One leucine on a β-strand of ClpS, the bacterial ATP-dependent Clp protease adapter protein, offers a binder two handholds: a greasy side chain to lean on and a backbone free to make hydrogen bonds. The nanobody in this series starts out using both.

The target: MGVSDTATRTQPRTQTRTPPQYKVLLLNDDYTPMDFVVEVLMRFFGKSELEAVRVMLEVHHAGVGVAGVYPFEIAETKVAQVTRAAQQAEYPLQCTLEPE

The starting nanobody: QVQLVESGGGLVQAGGSLRLSCAASGFTDSIQRVNWFRRAPGKEREFVAAISWSRELTFYTDSVQGRFTISRDHAKNTVSLQMNSLRPEDTAVYYCAATAGGRSVIFLYWGQGTRVTVSA

A model of the two together, with the target as the first chain:
């Protein structure tokens, strides 16, 4: 199937499937510094400083926070990035997936 | 997939003890860490304790440090939470949660919870 190059073209028949979405979760451990969690959220999840602090407080206060929602392959990449960064910094921060 | 079943909850007086258990089954070789969380009435869920599966490194929230002990029984694929010197503030539904998977895919699995009530 050729790629359509115009926004005016209409395809009324077959509906495009939305790929399954996954939450990327951060888990609180009380050992990982709050500043590191904020840095992770800004660097890997594109959060503004204000948004990153809000999510970090969710993680700290509720034990688990949602860093973002993505299709599987992107979510997997985000988990790998955070896990590597936490390991390099020697923090026990856990990052996981959950189907939305 | 990993399945988790909590047990050991109940009613206990302040100052007493309970031992919670989390039995893991299914593809348990992929478990990386087991966590305990709790949710008190009217409050958000909070972290309580965790144990890494292979190295048995332990982590505790400040309010339970010194009173709770998390441990693993390798032979039974079971994680226990020994809760001593219980306080009314420890009243909550306690959830076991495992992180499991391979190097590039790590999922979070939840148990159904076990209720702990600490009366004055």
């Amino acid at each position: 199937m050729g790629v359509s190059d115009t926004a005016t073209r209409t395809q009324p028949r077959t509906q495009t499937r939305t790929p399954p979405q996954y939450k990327v979760l951060l888990l609180n451990d009380d050992y990982t510094p709050m500043d590191f969690v904020v840095e992770v959220l800004m660097r890997f999840f594109g959060k503004s400083e204000l948004e990153a602090v809000r999510v970090m407080l969710e993680v700290h206060h509720a034990g688990v926070g949602v860093a973002g929602v993505y299709p599987f392959e992107i979510a997997e990449t985000k988990v790998a990035q955070v896990t590597r960064a936490a390991q390099q910094a020697e923090y026990p921060l856990q990052c996981t997936l959950e189907p939305e | 997939q990993v399945q988790l079943v909590e047990s050991g909850g109940g009613l206990v007086q302040a100052g007493g003890s309970l031992r919670l258990s989390c039995a893991a089954s299914g593809f348990t070789d992929s478990i990386q860490r087991v966590n305990w969380f709790r949710r008190a009435p009217g409050k958000e869920r909070e972290f309580v304790a965790a144990i890494s599966w292979s190295r048995e490194l332990t982590f505790y929230t400040d309010s339970v440090q010194g009173r709770f002990t998390i441990s693993r029984d390798h032979a039974k694929n079971t994680v226990s939470l020994q809760m001593n010197s219980l306080r009314p503030e420890d009243t909550a539904v306690y959830y076991c949660a495992a992180t499991a998977g391979g190097r590039s895919v790590i999922f979070l699995y939840w148990g159904q919870g076990t209720r702990v009530t600490v009366s004055a």

That leucine is L97, and its partner is the nanobody's CDR3 loop. CDR1 and CDR2 reach toward target Y31, P92 and Q94, while the framework covers target N28–D30 and A62–V64. Numbering runs sequentially along each chain, with no antibody scheme.

Every structure and every effect on binding here comes from computation, with nothing measured at the bench. Each trial is compared with the incumbent, the best design up to that point.

## Trial 1: L108N

Binder L108, in CDR3, rests on target L27 and pairs its backbone with L97. What does asparagine do here?

Prediction: The modelled interaction gets weaker, so leucine stays. No reliable pose emerges, but a polar amide is probably a poor neighbor for the target's leucine.

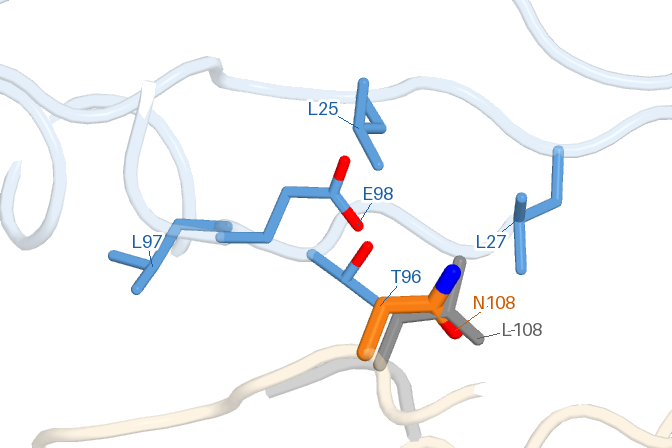
L108N near target L25, L27 and T96–E98, with the old side chain gray, the new one orange and target residues blue. Each close-up shows one of several predicted models, with close polar atoms joined by dashes; only those that persist from model to model count as bonds in the text.

## Trial 2: F107V

Next door, binder F107 lays its ring against target Y22 and L97. How does valine compare?

Prediction: The variant is a poorer predicted binder and is set aside. Its placement is uncertain, though valine may be too short to span both target residues.

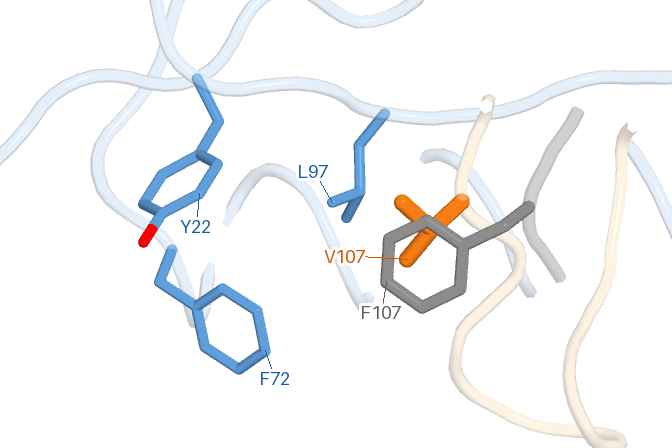
F107V beside target Y22, F72 and L97.

## Trial 3: R33Q

In CDR1, R33 hydrogen-bonds to the backbone of target P92 and leans on Q94. What happens with glutamine?

Prediction: Predicted affinity decreases, and arginine remains. There is no dependable pose to inspect; glutamine can donate hydrogen bonds, but may lack the reach or charge needed here.

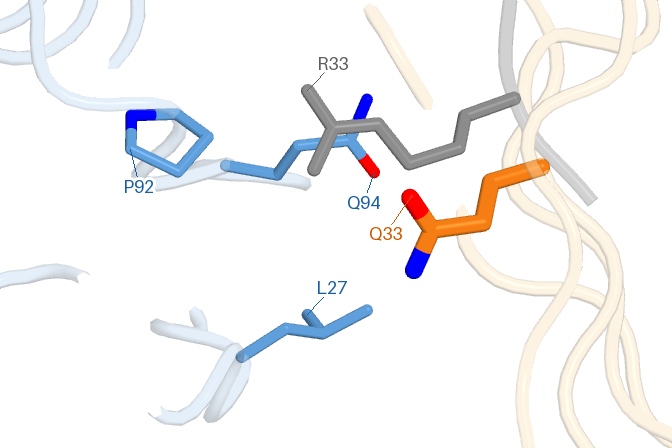
R33Q with target L27, P92 and Q94.

## Trial 4: R33G

What if glycine removes the binder's R33 side chain, which meets target P92 and Q94?

Prediction: This substitution is also predicted to weaken binding and is dropped. The complex cannot be modelled with confidence, but lost contacts and a floppier loop are plausible costs.

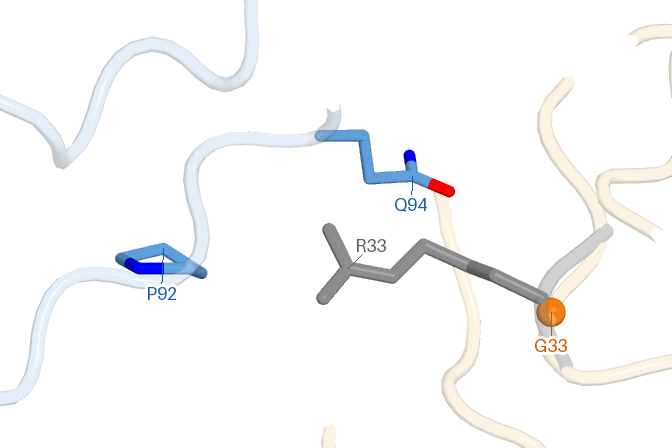
R33G laid onto the incumbent's pose, near target P92 and Q94.

## Trial 5: S52Q and I106S

S52 in CDR2 has no consistent target contact, while I106 in CDR3 touches target T96 and pairs its backbone with L97. What comes of making them glutamine and serine, respectively?

Prediction: The modelled interaction gets stronger, and both substitutions enter the incumbent. Binder Q52 still lacks a steady partner. S106 gives up the packing but keeps the backbone bond, and neighboring V105 gains target V79 and L97. A smaller residue may let CDR3 settle closer, although neither substitution can be credited alone.

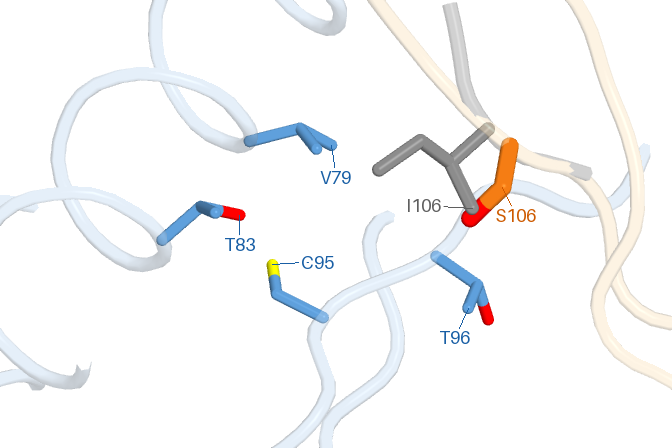
I106S among target V79, T83, C95 and T96.

## Trial 6: S106A

Binder S106 holds target L97 through its backbone. Does trimming it to alanine matter?

Prediction: Predicted affinity is essentially unchanged, and serine is retained. Alanine makes the same backbone bond, suggesting that the hydroxyl adds little in this design.

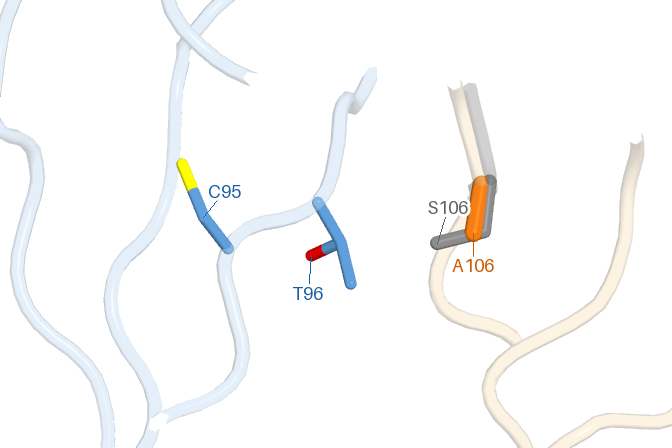
S106A next to target C95 and T96.

## Trial 7: T99R

T99 in CDR3 hydrogen-bonds to target Q94 and nestles against both Q94 and T96. How does arginine fare?

Prediction: The variant is expected to be a much weaker binder, so threonine stays. No trustworthy pose results. The long, charged side chain probably finds too little room against the target strand.

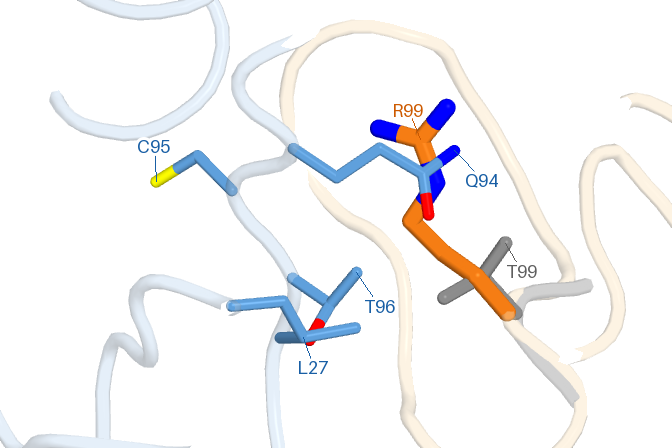
T99R laid onto the incumbent's pose, near target L27, Q94, C95 and T96.

## Trial 8: T99H

And what if histidine takes over binder T99's place against target Q94 and T96?

Prediction: The modelled interaction gets weaker, leaving the incumbent in place. Histidine keeps those contacts and adds target L27, while binder R33 trades the backbone of target P92 for that of N28 and framework contacts shuffle. The contacts offer no clear explanation, though the ring's bulk may be a burden.

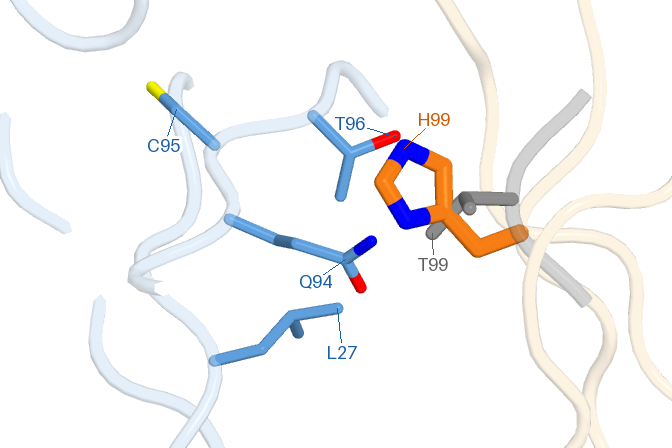
T99H with target L27, Q94, C95 and T96.

## Trial 9: F107Y

In the incumbent, F107 touches target Y22, F72 and L97. What does tyrosine's added hydroxyl do?

Prediction: It is predicted to weaken binding, and phenylalanine is kept. The ring still meets target Y22 and L97 but loses F72, perhaps because a polar tip sits awkwardly in this hydrophobic patch.

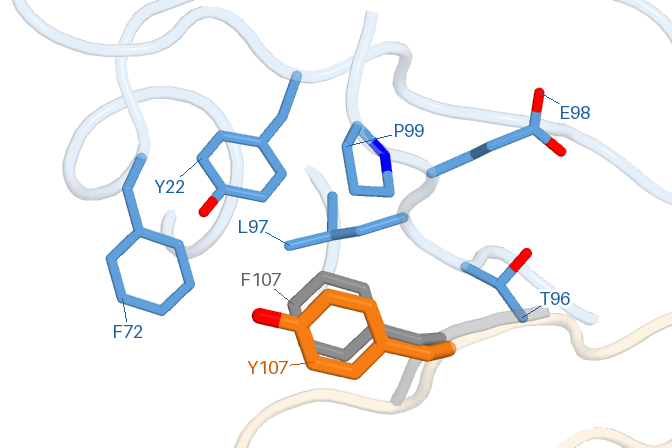
F107Y among target Y22, F72 and T96–P99.

## Trial 10: R33Y

Binder R33 still bonds to the target's P92 backbone and lies against Q94. How does tyrosine behave there?

Prediction: This is a poorer predicted binder, so arginine stays. Tyrosine touches target Q94 without making the backbone bond. Binder N35 and F37 gain contacts, while V105 loses target V79. A rigid ring probably cannot reproduce arginine's flexible hydrogen bonding.

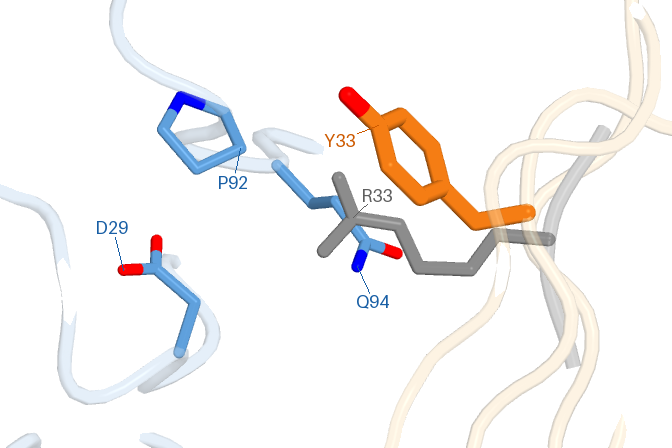
R33Y near target D29, P92 and Q94.

## Trial 11: V105M

V105 in CDR3 sits between target L97 and the helix residues F72, E76 and V79. What follows from a swap to methionine?

Prediction: Predicted affinity increases sharply, making this the incumbent. Methionine touches the same residues, but the pose shifts. Binder R33 leaves target P92 to hydrogen-bond with N28 and rest on L27, and framework contacts with target A62 and D29 are lost. The longer, unbranched side chain may fit better between helix and strand.

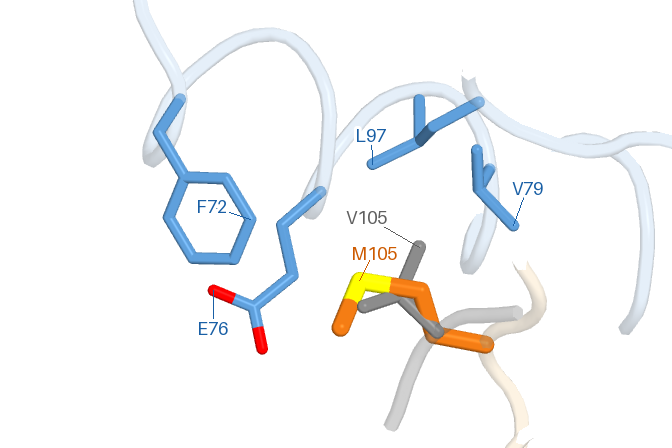
V105M against target F72, E76, V79 and L97.

## Trial 12: Q32F

Q32 in CDR1 only grazes target Q94. What does phenylalanine do in its place?

Prediction: The modelled interaction gets far weaker, and glutamine remains. Without a reliable pose, the contacts cannot say why.

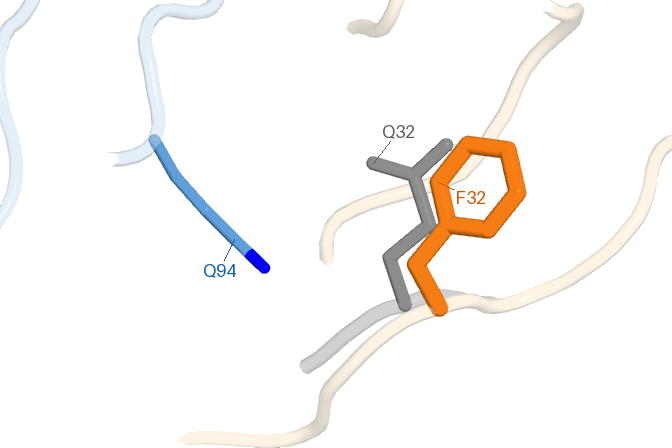
Q32F beside target Q94.

## Trial 13: T99V

Binder T99 still hydrogen-bonds to target Q94. What about valine, similar in shape but with a methyl replacing the hydroxyl?

Prediction: The variant is a better predicted binder and becomes the incumbent. Valine gives up the hydrogen bond and just brushes target L27, Q94 and T96. Together with the arginine and histidine results, this suggests a spot suited to something compact and nonpolar.

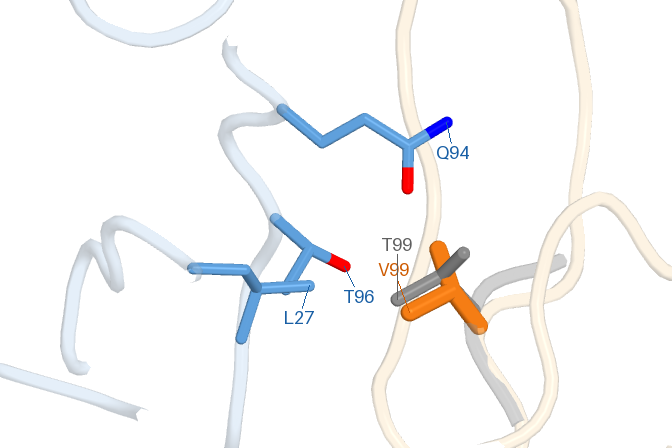
T99V with target L27, Q94 and T96.

## Trial 14: F59Y and L108F

F59 in CDR2 now lies against target D29 and D30, while binder L108 touches target L25 and pairs with L97. What if they become tyrosine and phenylalanine, respectively?

Prediction: Predicted affinity decreases steeply, and neither is kept. Y59 adds target Y31, F108 adds target L27 and T96, and binder R33 gains a hydrogen bond to target Q94. These extra contacts do not explain the drop. Crowding is possible, and either substitution could be responsible.

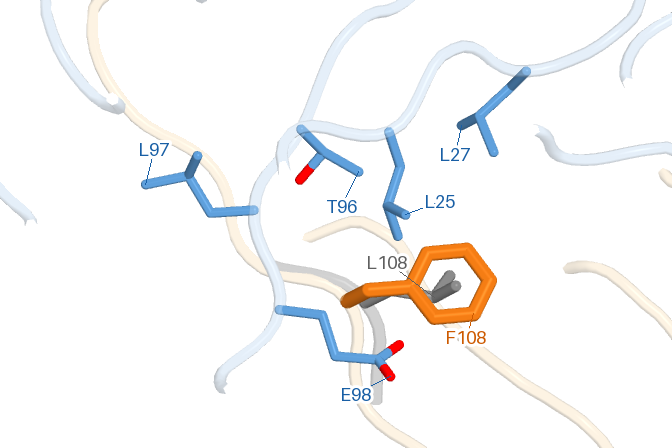
L108F near target L25, L27 and T96–E98.

## Trial 15: S106E

Binder S106 now hydrogen-bonds to target T96 through both side chain and backbone, besides pairing with L97. How does glutamate compare?

Prediction: It is predicted to weaken binding greatly, so serine stays. The L97 pairing survives, but the bonds to T96 vanish, including one from the backbone of binder F107. A larger, charged residue probably disturbs the close fit of the strands.

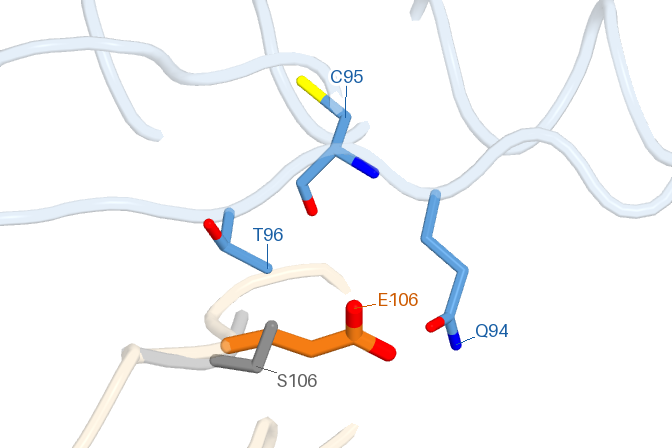
S106E alongside target Q94, C95 and T96.

## Trial 16: Q32F

Binder Q32 still makes only glancing contact with target Q94. What does phenylalanine do in the present incumbent?

Prediction: The variant is expected to be a stronger binder, and F32 is carried forward. Its ring settles on target Q94, which binder R33 no longer touches. Only T99V separates this background from that of trial 12, so removing threonine's hydrogen bond may have freed Q94 to meet the ring.

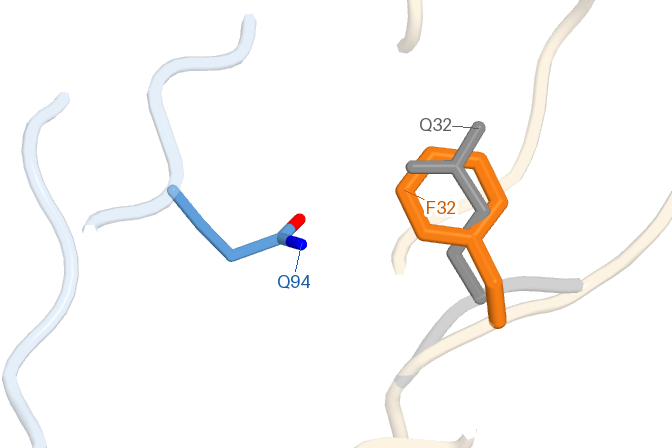
Q32F beside target Q94.

## Trial 17: S106N

Binder S106 retains its hydrogen bonds to target T96 and L97. What happens with asparagine, which is polar but uncharged?

Prediction: The modelled interaction gets much weaker, and the incumbent stands. Asparagine keeps the L97 pairing and presses on target T96, but binder positions 106 and 107 lose their hydrogen bonds to that threonine. New contacts from binder V99 and S104 do not compensate. Since alanine was tolerated earlier, size is the likely problem.

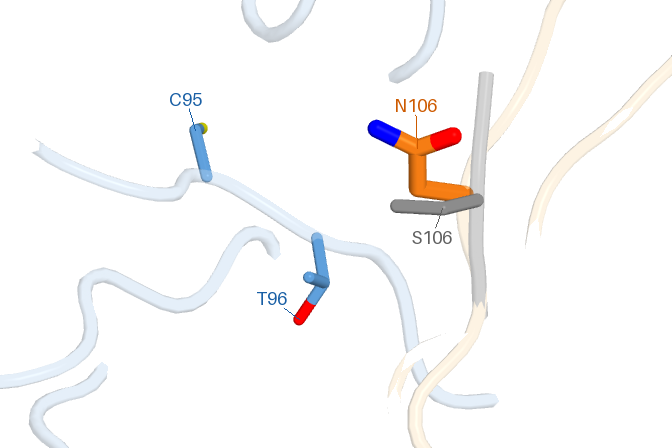
S106N next to target C95 and T96.

## What ClpS wants from a binder

The best design is the one from trial 16, carrying Q32F, S52Q, T99V, V105M and I106S. It is a far better predicted binder than the start, with a confidently modelled interface.

Its sequence: QVQLVESGGGLVQAGGSLRLSCAASGFTDSIFRVNWFRRAPGKEREFVAAIQWSRELTFYTDSVQGRFTISRDHAKNTVSLQMNSLRPEDTAVYYCAAVAGGRSMSFLYWGQGTRVTVSA

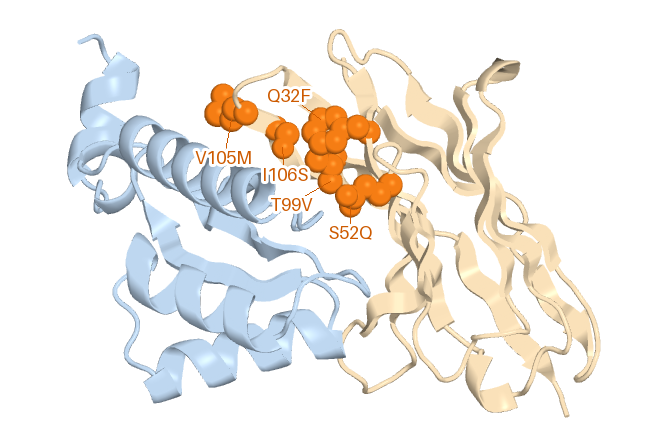
The final complex, with ClpS pale blue, the nanobody pale orange and side chains that differ from the start as orange spheres.

The predictions favor a CDR3 that pairs closely with the target strand at T96 and L97. Binder position 106 should be small, like serine, with hydrophobic neighbors: methionine at 105 against the target helix, phenylalanine at 107 against target Y22 and L97, and leucine at 108 by target L25.

Around target Q94, they favor a compact valine at binder position 99 and, only with that valine present, phenylalanine at 32. Arginine is preferred at binder position 33, where it ends up hydrogen-bonding to target N28. CDR2 residues Q52, R55, L57 and F59 and framework residues F37, F47 and W110 complete the modelled interface, though none is tested alone.

The predictions argue against bulk at binder positions 99 and 106, a shortened or hydroxyl-tipped side chain at 107, a polar one at 108, and the pairing of F59Y with L108F. Added contacts alone do not ensure higher predicted affinity, and a substitution's effect can reverse when a nearby residue changes.